A phenylalanine on a helix of the target, an archaeal NYN domain-containing protein, lies against four side chains from the first helix of a 66-residue, three-helix minibinder. All structures and binding outcomes here are predictions, with no measured affinities behind them.

Target sequence: MTLFAEHPYNRVMVFIDYRNIYEGCRFFEEYLGMDLFRLTQILVGTRDLIGAYIFDGKLPSSGGGDATVRMHNKFREQGFRVIARESLAIRDGKVVQKEVDVSLACEMLEHALLNHFDVAIVISGDRDFVPAMQKVQAAGKRVEVAAFEDVYNEECKRVADIYYLLDDIPFLILSNPSDAGEGPYE

Starting binder: MSEEELKKLMREVKKITKKTVKEMVEEEGMEEREVAHNLPELIKDEEGKKLFKNYKKVLKEFRKSQ

A model of the two together, with the target as the first chain:
């Protein structure tokens, strides 16, 4: 062992923007499901996973809320910390998401400033996270990003220390169609 | 492209991807994370390269039609 022993970037925290990655994998919904547990395992690799968060929204009223709750509970059983807020709204017939972005950014930046991780892995292509990513980098941490091309802003790719294109590894992170049978927002 | 042709393409892409991951991890000592970052470039087989290009093209076309 030397005075300059390695380990500068071994502690990893993962922050998942569920809506973004769900929208990006719609092509596979009928044939393959999305396996966030496997995706997290691949992206973390042999490093130390300190915590993994899934950020999602809920509609204020729902007959569909039961499916979302079951999905969130399955994630919790896998070890994810699920932060779900009533942050989805229907505007002109479309679902709009706002507060989930703020929750993710605040959580990530707080952990960075408290020195809880060396690397943040942001699973989202939303450019709204770029300012938070840059603040995490200014705190001496690294930021890695992963998303599907369809939802991947180029600024996220440019700012990240490493970026992953999930379109290139669908079989390592997607499961059988039976596992993907329930849509969380419908 | 028919739904059967798409399913067949996905099975073939899965096969070449798993083969490539196995080769890189077991023979070259790469981590899965490293393979995930470089996967298209790590496919050595010319048939596999063409297959992956076709998959990416089909994926783009499908997304545009949605």
């Amino acid at each position: 062992m030397t005075l300059f022993a390695e380990h500068p970037y071994n502690r990893v925290m993962v922050f998942i923007d569920y809506r973004n990655i769900y929208e990006g994998c719609r092509f596979f919904e009928e044939y393959l499901g999305m396996d966030l547990f496997r995706l997290t395992q691949i992206l973390v690799g042999t490093r130390d996973l300190i915590g993994a968060y899934i950020f999602d929204g809920k509609l204020p009223s729902s007959g569909g809320g039961d499916a979302t709750v079951r999905m969130h509970n399955k994630f919790r059983e896998q070890g994810f910390r699920v932060i779900a807020r009533e942050s989805l709204a229907i505007r002109d017939g479309k679902v709009v998401q706002k507060e989930v972005d703020v929750s993710l950014a605040c959580e990530m930046l707080e952990h960075a400033l408290l020195n809880h991780f060396d690397v943040a892995i942001v699973i989202s292509g939303d450019r709204d996270f770029v300012p938070a990513m840059q603040k995490v980098q200014a705190a001496g941490k690294r930021v890695e990003v992963a998303a599907f091309e369809d939802v991947y802003n180029e600024e996220c790719k440019r700012v990240a220390d490493i970026y992953y294109l999930l379109d290139d590894i669908p079989f390592l992170i997607l499961s059988n169609p039976s596992d993907a049978g329930e849509g969380p927002y419908e | 492209m028919s739904e059967e042709e798409l399913k067949k393409l996905m099975r073939e892409v899965k096969k070449i991807t798993k083969k490539t991951v196995k080769e890189m991890v077991e023979e070259e000592g790469m981590e899965e994370r490293e393979v995930a970052h470089n996967l298209p470039e790590l496919i050595k087989d010319e048939e596999g390269k063409k297959l992956f290009k076709n998959y990416k093209k089909v994926l783009k076309e499908f997304r545009k039609s949605q």

That target residue is Phe171. Each trial makes substitutions in the current lead, initially the starting binder.

What happens with Arg33Lys, in the binder's second helix? The arginine rests against target Leu43, Tyr164 and the similarly charged Arg47. The modelled interaction gets much weaker. Lysine keeps Tyr164 and hydrogen-bonds to the Leu43 backbone, but binder His37 loses its bond to the target's Tyr163 backbone, and two first-helix contacts go. Arginine's longer reach and flat end may help seat the binder.

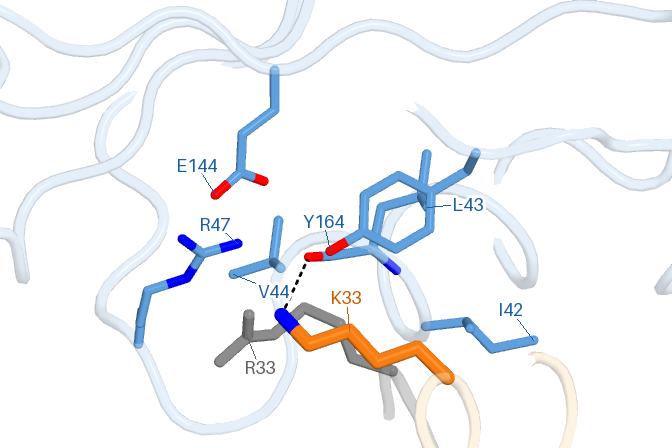
Arg33Lys is shown near target Leu43, Arg47 and Tyr164, with the old side chain gray, the new one orange and target residues blue. Throughout, dashed lines are the polar contacts of just the one model drawn; some don't hold up in repeat predictions, and the text doesn't count them.

How do Val13Tyr, Tyr55His and Arg63Lys fare together? Val13 touches target Phe171; in the third helix, Tyr55 meets target Phe28, Pro170 and Asp167, while Arg63 reaches Gly24, Asp150 and Asp167. This variant is predicted to bind far more weakly. Tyr13 touches Pro170, His55 retains only Asp167, and Lys63 meets target Phe27 while moving its salt bridge from Asp167 to Asp150. Lost aromatic packing may contribute, though no substitution is isolated.

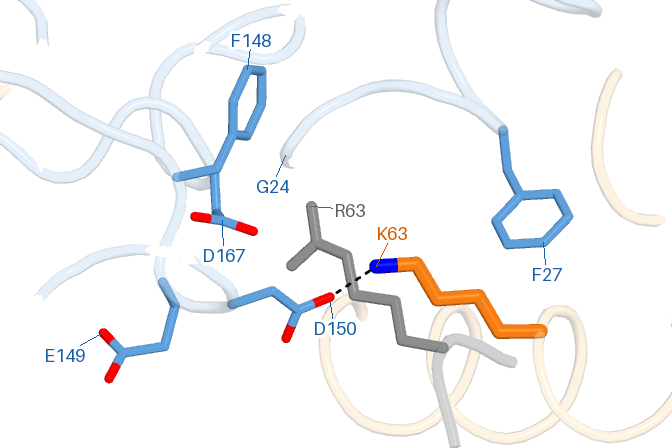
Arg63Lys appears with target Gly24, Phe27, Asp150 and Asp167.

What follows from Lys14Leu, Glu32Pro and Phe62Tyr? The original residues contact target Phe171, Arg38 and Phe27, respectively. The design is far inferior by the score. No reliable bound arrangement emerges, so new contacts cannot be assigned. Proline cannot keep the salt bridge to Arg38 and might disturb the second helix, but its responsibility is uncertain.

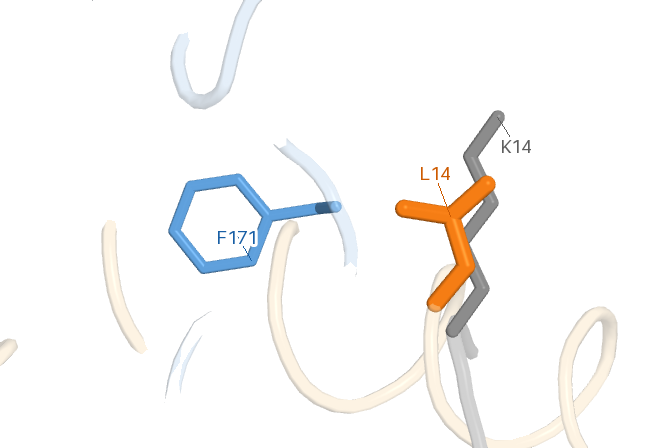
Lys14Leu is drawn beside target Phe171.

What if Phe62Tyr accompanies Glu3Lys? Phe62 leans on target Phe27, while Glu3, early in the first helix, sits near the target's equally negative Glu30. The modelled interaction gets stronger, and this becomes the current lead. Tyr62 keeps Phe27, and Lys3 forms a salt bridge with target Glu29. Replacing repulsion with attraction at this acidic loop is a plausible cause, although tyrosine may also contribute.

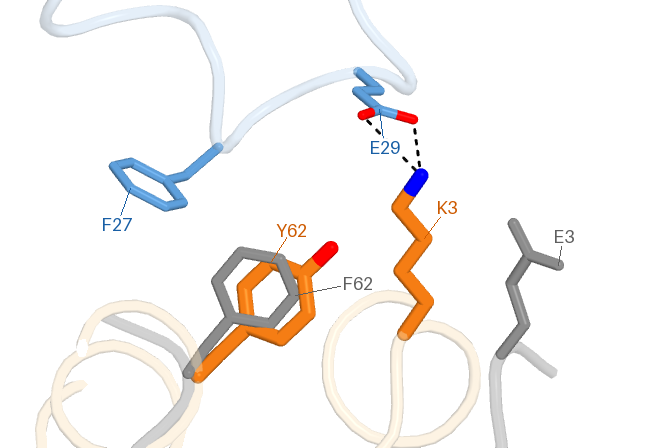
Glu3Lys and Phe62Tyr appear with target Phe27 and Glu29, the old binder overlaid on the new pose.

What does Lys18Glu do? This first-helix lysine touches Tyr185, near the target's end. The variant is predicted to bind more tightly, and Glu18 is carried forward. It lies against target Phe171, while binder Lys14 trades a salt bridge with target Asp179 for contact with Pro170 and hydrogen bonds to Ser175 and the Ile173 backbone. The gain may come from this local resettling.

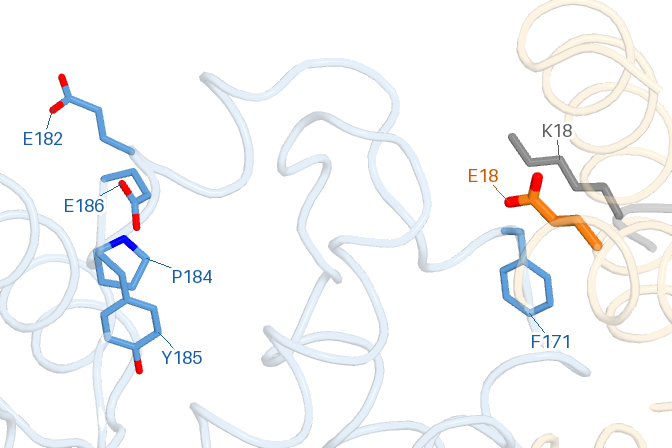
Lys18Glu is shown with target Phe171 and Tyr185.

How does the binder respond to Lys14Val and Tyr55Lys? Lys14 contacts target Pro170, Phe171, Ile173 and Ser175; Tyr55 covers Pro170 and bonds to the Asp167 backbone. The modelled interaction becomes far weaker. Val14 touches only Phe171. Lys55 keeps the backbone bond and pairs with target Asp168, but binder Lys56 loses that same partner. The pair seems to sacrifice packing on Pro170 while merely relocating a salt bridge.

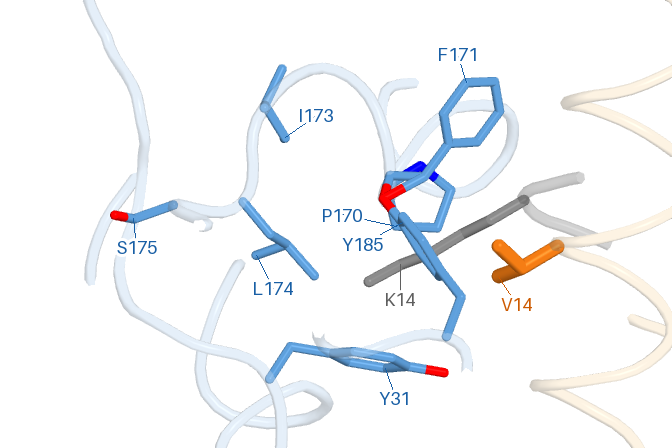
Lys14Val appears near target Pro170, Phe171, Ile173 and Ser175.

What comes of Met10Leu, Leu39Met and Asn54Lys? Met10 in the first helix touches target Phe28, loop residue Leu39 grazes target Asp168, and Asn54 in the third helix has no lasting partner. Predicted binding is about the same, so the current lead stays. Leu10 keeps Phe28, Met39 rests against Asp168, and Lys54 remains free, suggesting that these exchanges largely preserve the fit.

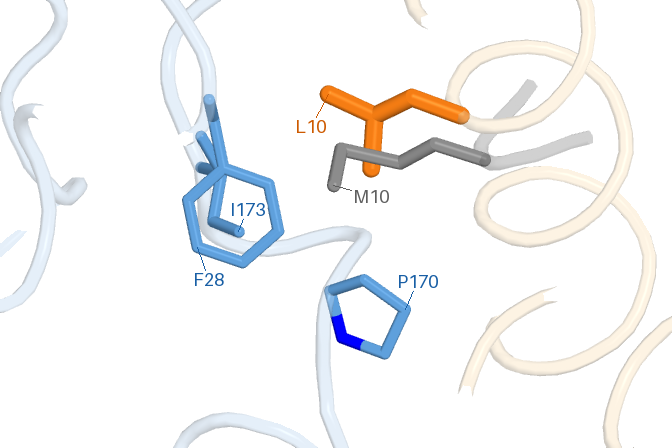
Met10Leu is drawn with target Phe28, Pro170 and Ile173.

What about Glu31Pro with Phe52Tyr? From a binder loop, Glu31 hydrogen-bonds to the backbone and side chain of target Thr46; third-helix Phe52 lies against target Asp168. The result is far inferior by the score. Tyr52 gains hydrogen bonds to Asp168, but Pro31 makes no stable contact. The new bonds may not repay the loss at Thr46, though either substitution could be harmful.

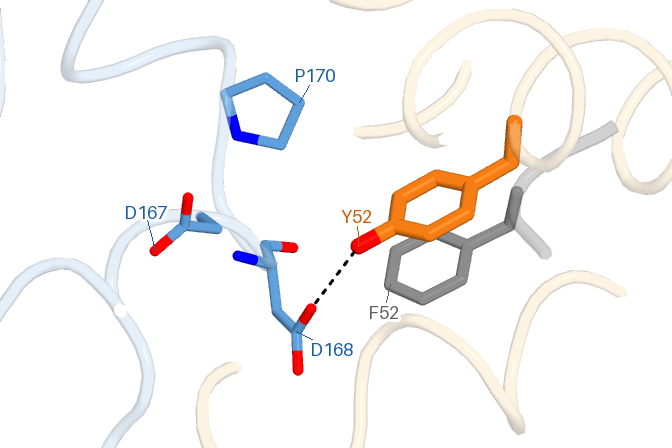
Phe52Tyr is shown beside target Asp167, Asp168 and Pro170.

Where do Arg33Leu and Phe52His take the design? Arg33 now touches target Ile42, Leu43 and Tyr164 and bonds to the Val44 backbone, while Phe52 meets target Asp168. Binding is predicted to be much weaker. Leu33 retains only Ile42 and Tyr164, and His52 disengages. Together with the lysine result, this suggests that position 33 uses both arginine's shape and its hydrogen bonding, although His52 may share the blame.

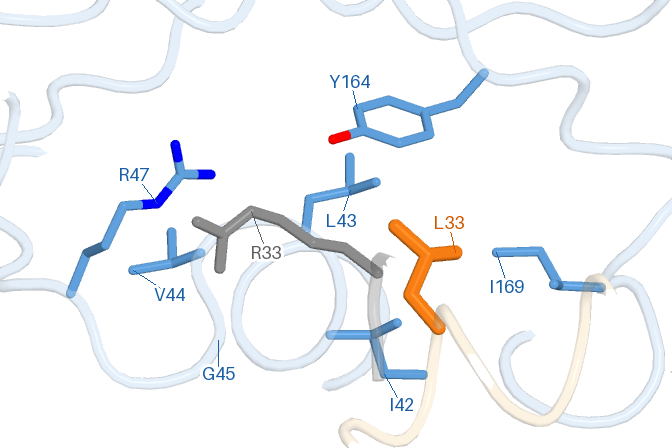
Arg33Leu appears among target Ile42, Leu43, Val44 and Tyr164.

What does Lys14Leu do alone? The lysine runs along target Pro170 and Phe171 and bonds to Ile173 and Ser175. The modelled interaction gets weaker. Leucine keeps only Phe171, so it apparently surrenders the hydrogen bonds without offering better packing in return.

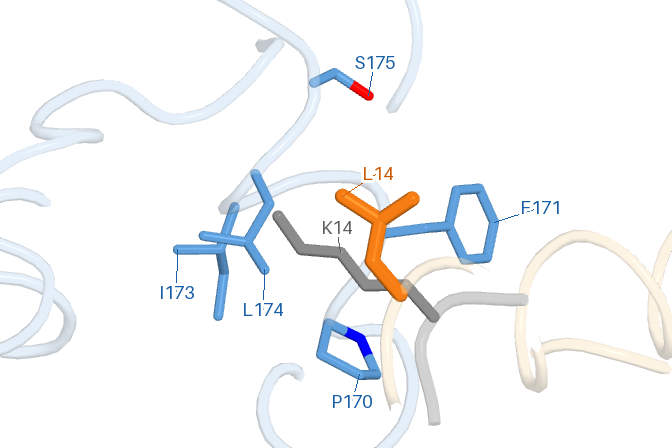
Lys14Leu is drawn with target Pro170, Phe171, Ile173 and Ser175.

How do Lys3Ala and Leu59Tyr compare with the current lead? Lys3 pairs with target Glu29, and third-helix Leu59 touches target Phe27, Phe28 and Asp167. The variant is predicted to bind more weakly. Ala3 loses the salt bridge. Tyr59 keeps Phe27 and bonds to the target's Gly24 backbone, while binder Arg63 switches its salt bridge from Asp167 to Asp150. Either the missing charge or the bulkier ring could be responsible.

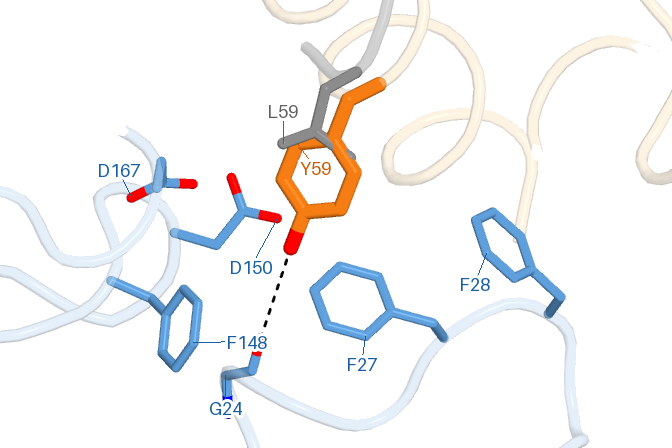
Leu59Tyr is shown near target Gly24, Phe27, Phe28 and Asp167.

What is the effect of Glu28Lys? This glutamate in the binder's first helix has no regular target partner. The modelled interaction is essentially unchanged, and the substitution is not kept. Lysine finds no partner either, which probably explains why reversing the charge matters little.

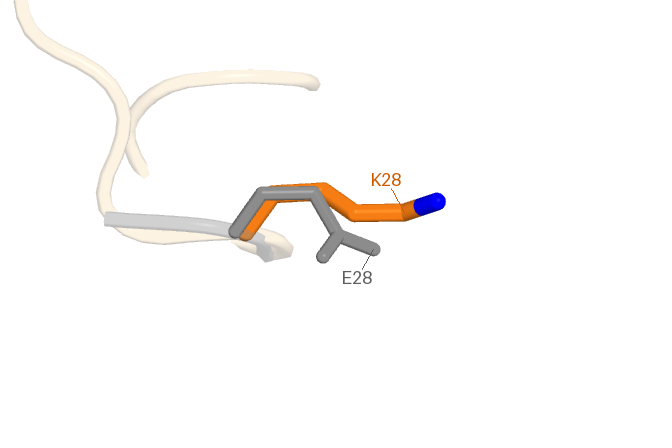
Glu28Lys is shown with no target residue close enough to draw.

What happens with Lys3Leu and Lys14Phe? Lys3 bridges to target Glu29, and Lys14 spans target Pro170, Phe171, Ile173 and Ser175. By the score, the pair is inferior. Leu3 has no stable contact, while Phe14 meets target Tyr31, Pro170 and Phe171. That packing may be too little to offset the lost salt bridge and hydrogen bonds.

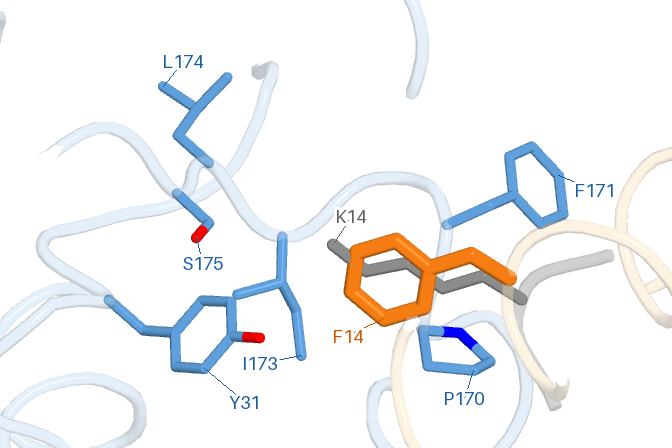
Lys14Phe appears beside target Tyr31, Pro170 and Phe171.

How do Met10Leu, Lys14Ile and Leu39Met fare together? Met10 touches target Phe28, Lys14 holds the same four target partners, and Leu39 skims target Asp168. The combination is predicted to bind more tightly and becomes the current lead. Leu10 reaches target Phe28, Tyr31 and Pro170, Ile14 covers Pro170 and Phe171, and Met39 only brushes Asp168. The earlier neutral trial containing Leu10 and Met39 points toward isoleucine, without isolating it. Leu10 and Ile14 may form a nonpolar patch snug enough to outweigh lysine's hydrogen bonds.

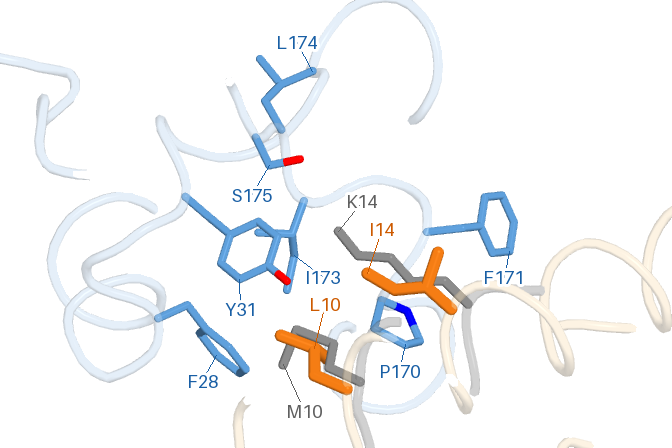
Lys14Ile and Met10Leu are drawn with target Phe28, Tyr31, Pro170 and Phe171.

What follows from Glu18Leu and Glu32Gln? Glu18 touches target Phe171, while Glu32 pairs with target Arg38 and rests on Ile42. The design is about level by the score and is not adopted. Leu18 keeps Phe171, and Gln32 keeps Ile42 without the salt bridge. Neither charge seems essential, unless opposing effects cancel.

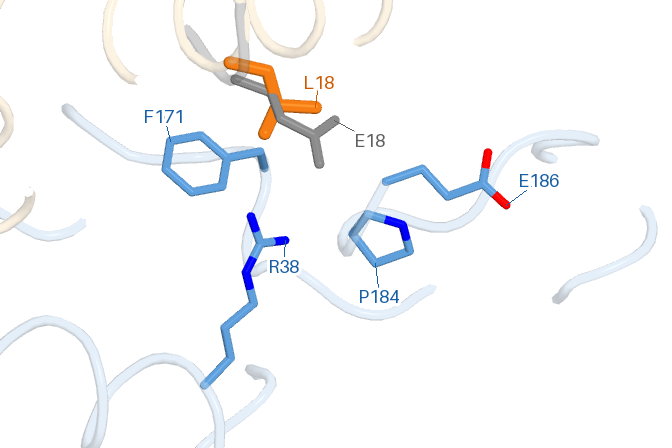
Glu18Leu is shown with target Arg38, Phe171, Pro184 and Glu186.

What do Glu31Leu and Phe52Asn bring? Glu31 bonds to target Thr46, and Phe52 leans on target Asp168. The modelled interaction weakens. Neither replacement holds a target contact, and binder Tyr55 and Leu59 let go of target Asp167. Leucine's side chain cannot hydrogen-bond and asparagine offers less surface, so both may contribute.

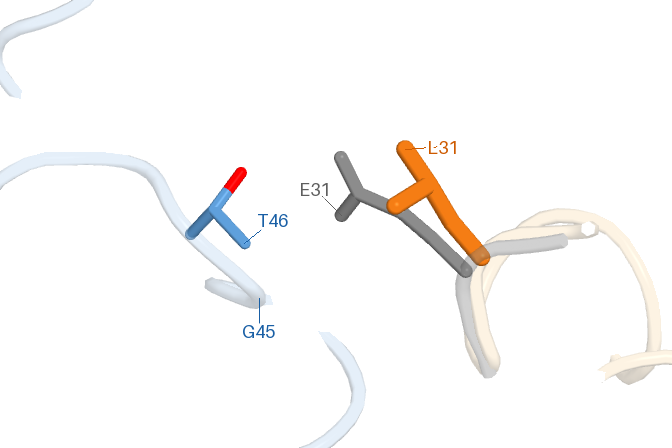
Glu31Leu appears beside target Gly45 and Thr46.

The best design overall carries Glu3Lys, Met10Leu, Lys14Ile, Lys18Glu, Leu39Met and Phe62Tyr. It is predicted to bind far more tightly than the start, with a confidently modelled interface.

Final binder: MSKEELKKLLREVIKITEKTVKEMVEEEGMEEREVAHNMPELIKDEEGKKLFKNYKKVLKEYRKSQ

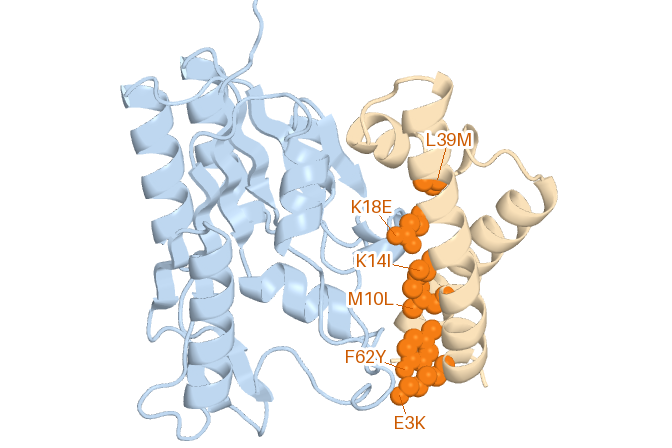
The whole final complex shows the target in pale blue, the binder in pale orange and side chains that differ from the start as orange spheres.

The predictions favor closely fitted nonpolar side chains over target Phe28, Tyr31, Pro170 and Phe171, supplied by binder Leu10 and Ile14 together. Shape appears to matter, since designs with leucine, valine or phenylalanine at position 14 fall behind, though only leucine is tested alone. Nearby, binder position 18 favors glutamate over lysine and appears to tolerate leucine.

Around that patch, the favored binder places Lys3 by the target's acidic loop, Glu31 at target Thr46, and Arg33 against target Val44 and Tyr164. Its third helix offers the rings of Phe52, Tyr55 and Tyr62, along with Leu59, for packing, and Lys56 and Arg63 for pairing with target Asp168 and Asp167. Most of these preferences rest on contacts or combined substitutions. The clearest thing to avoid is replacing Arg33, even with lysine; more tentatively, the predictions discourage proline at binder positions 31 and 32, removing the positive charge at 3, and exchanging the large rings at 52 and 55 for smaller polar or charged side chains.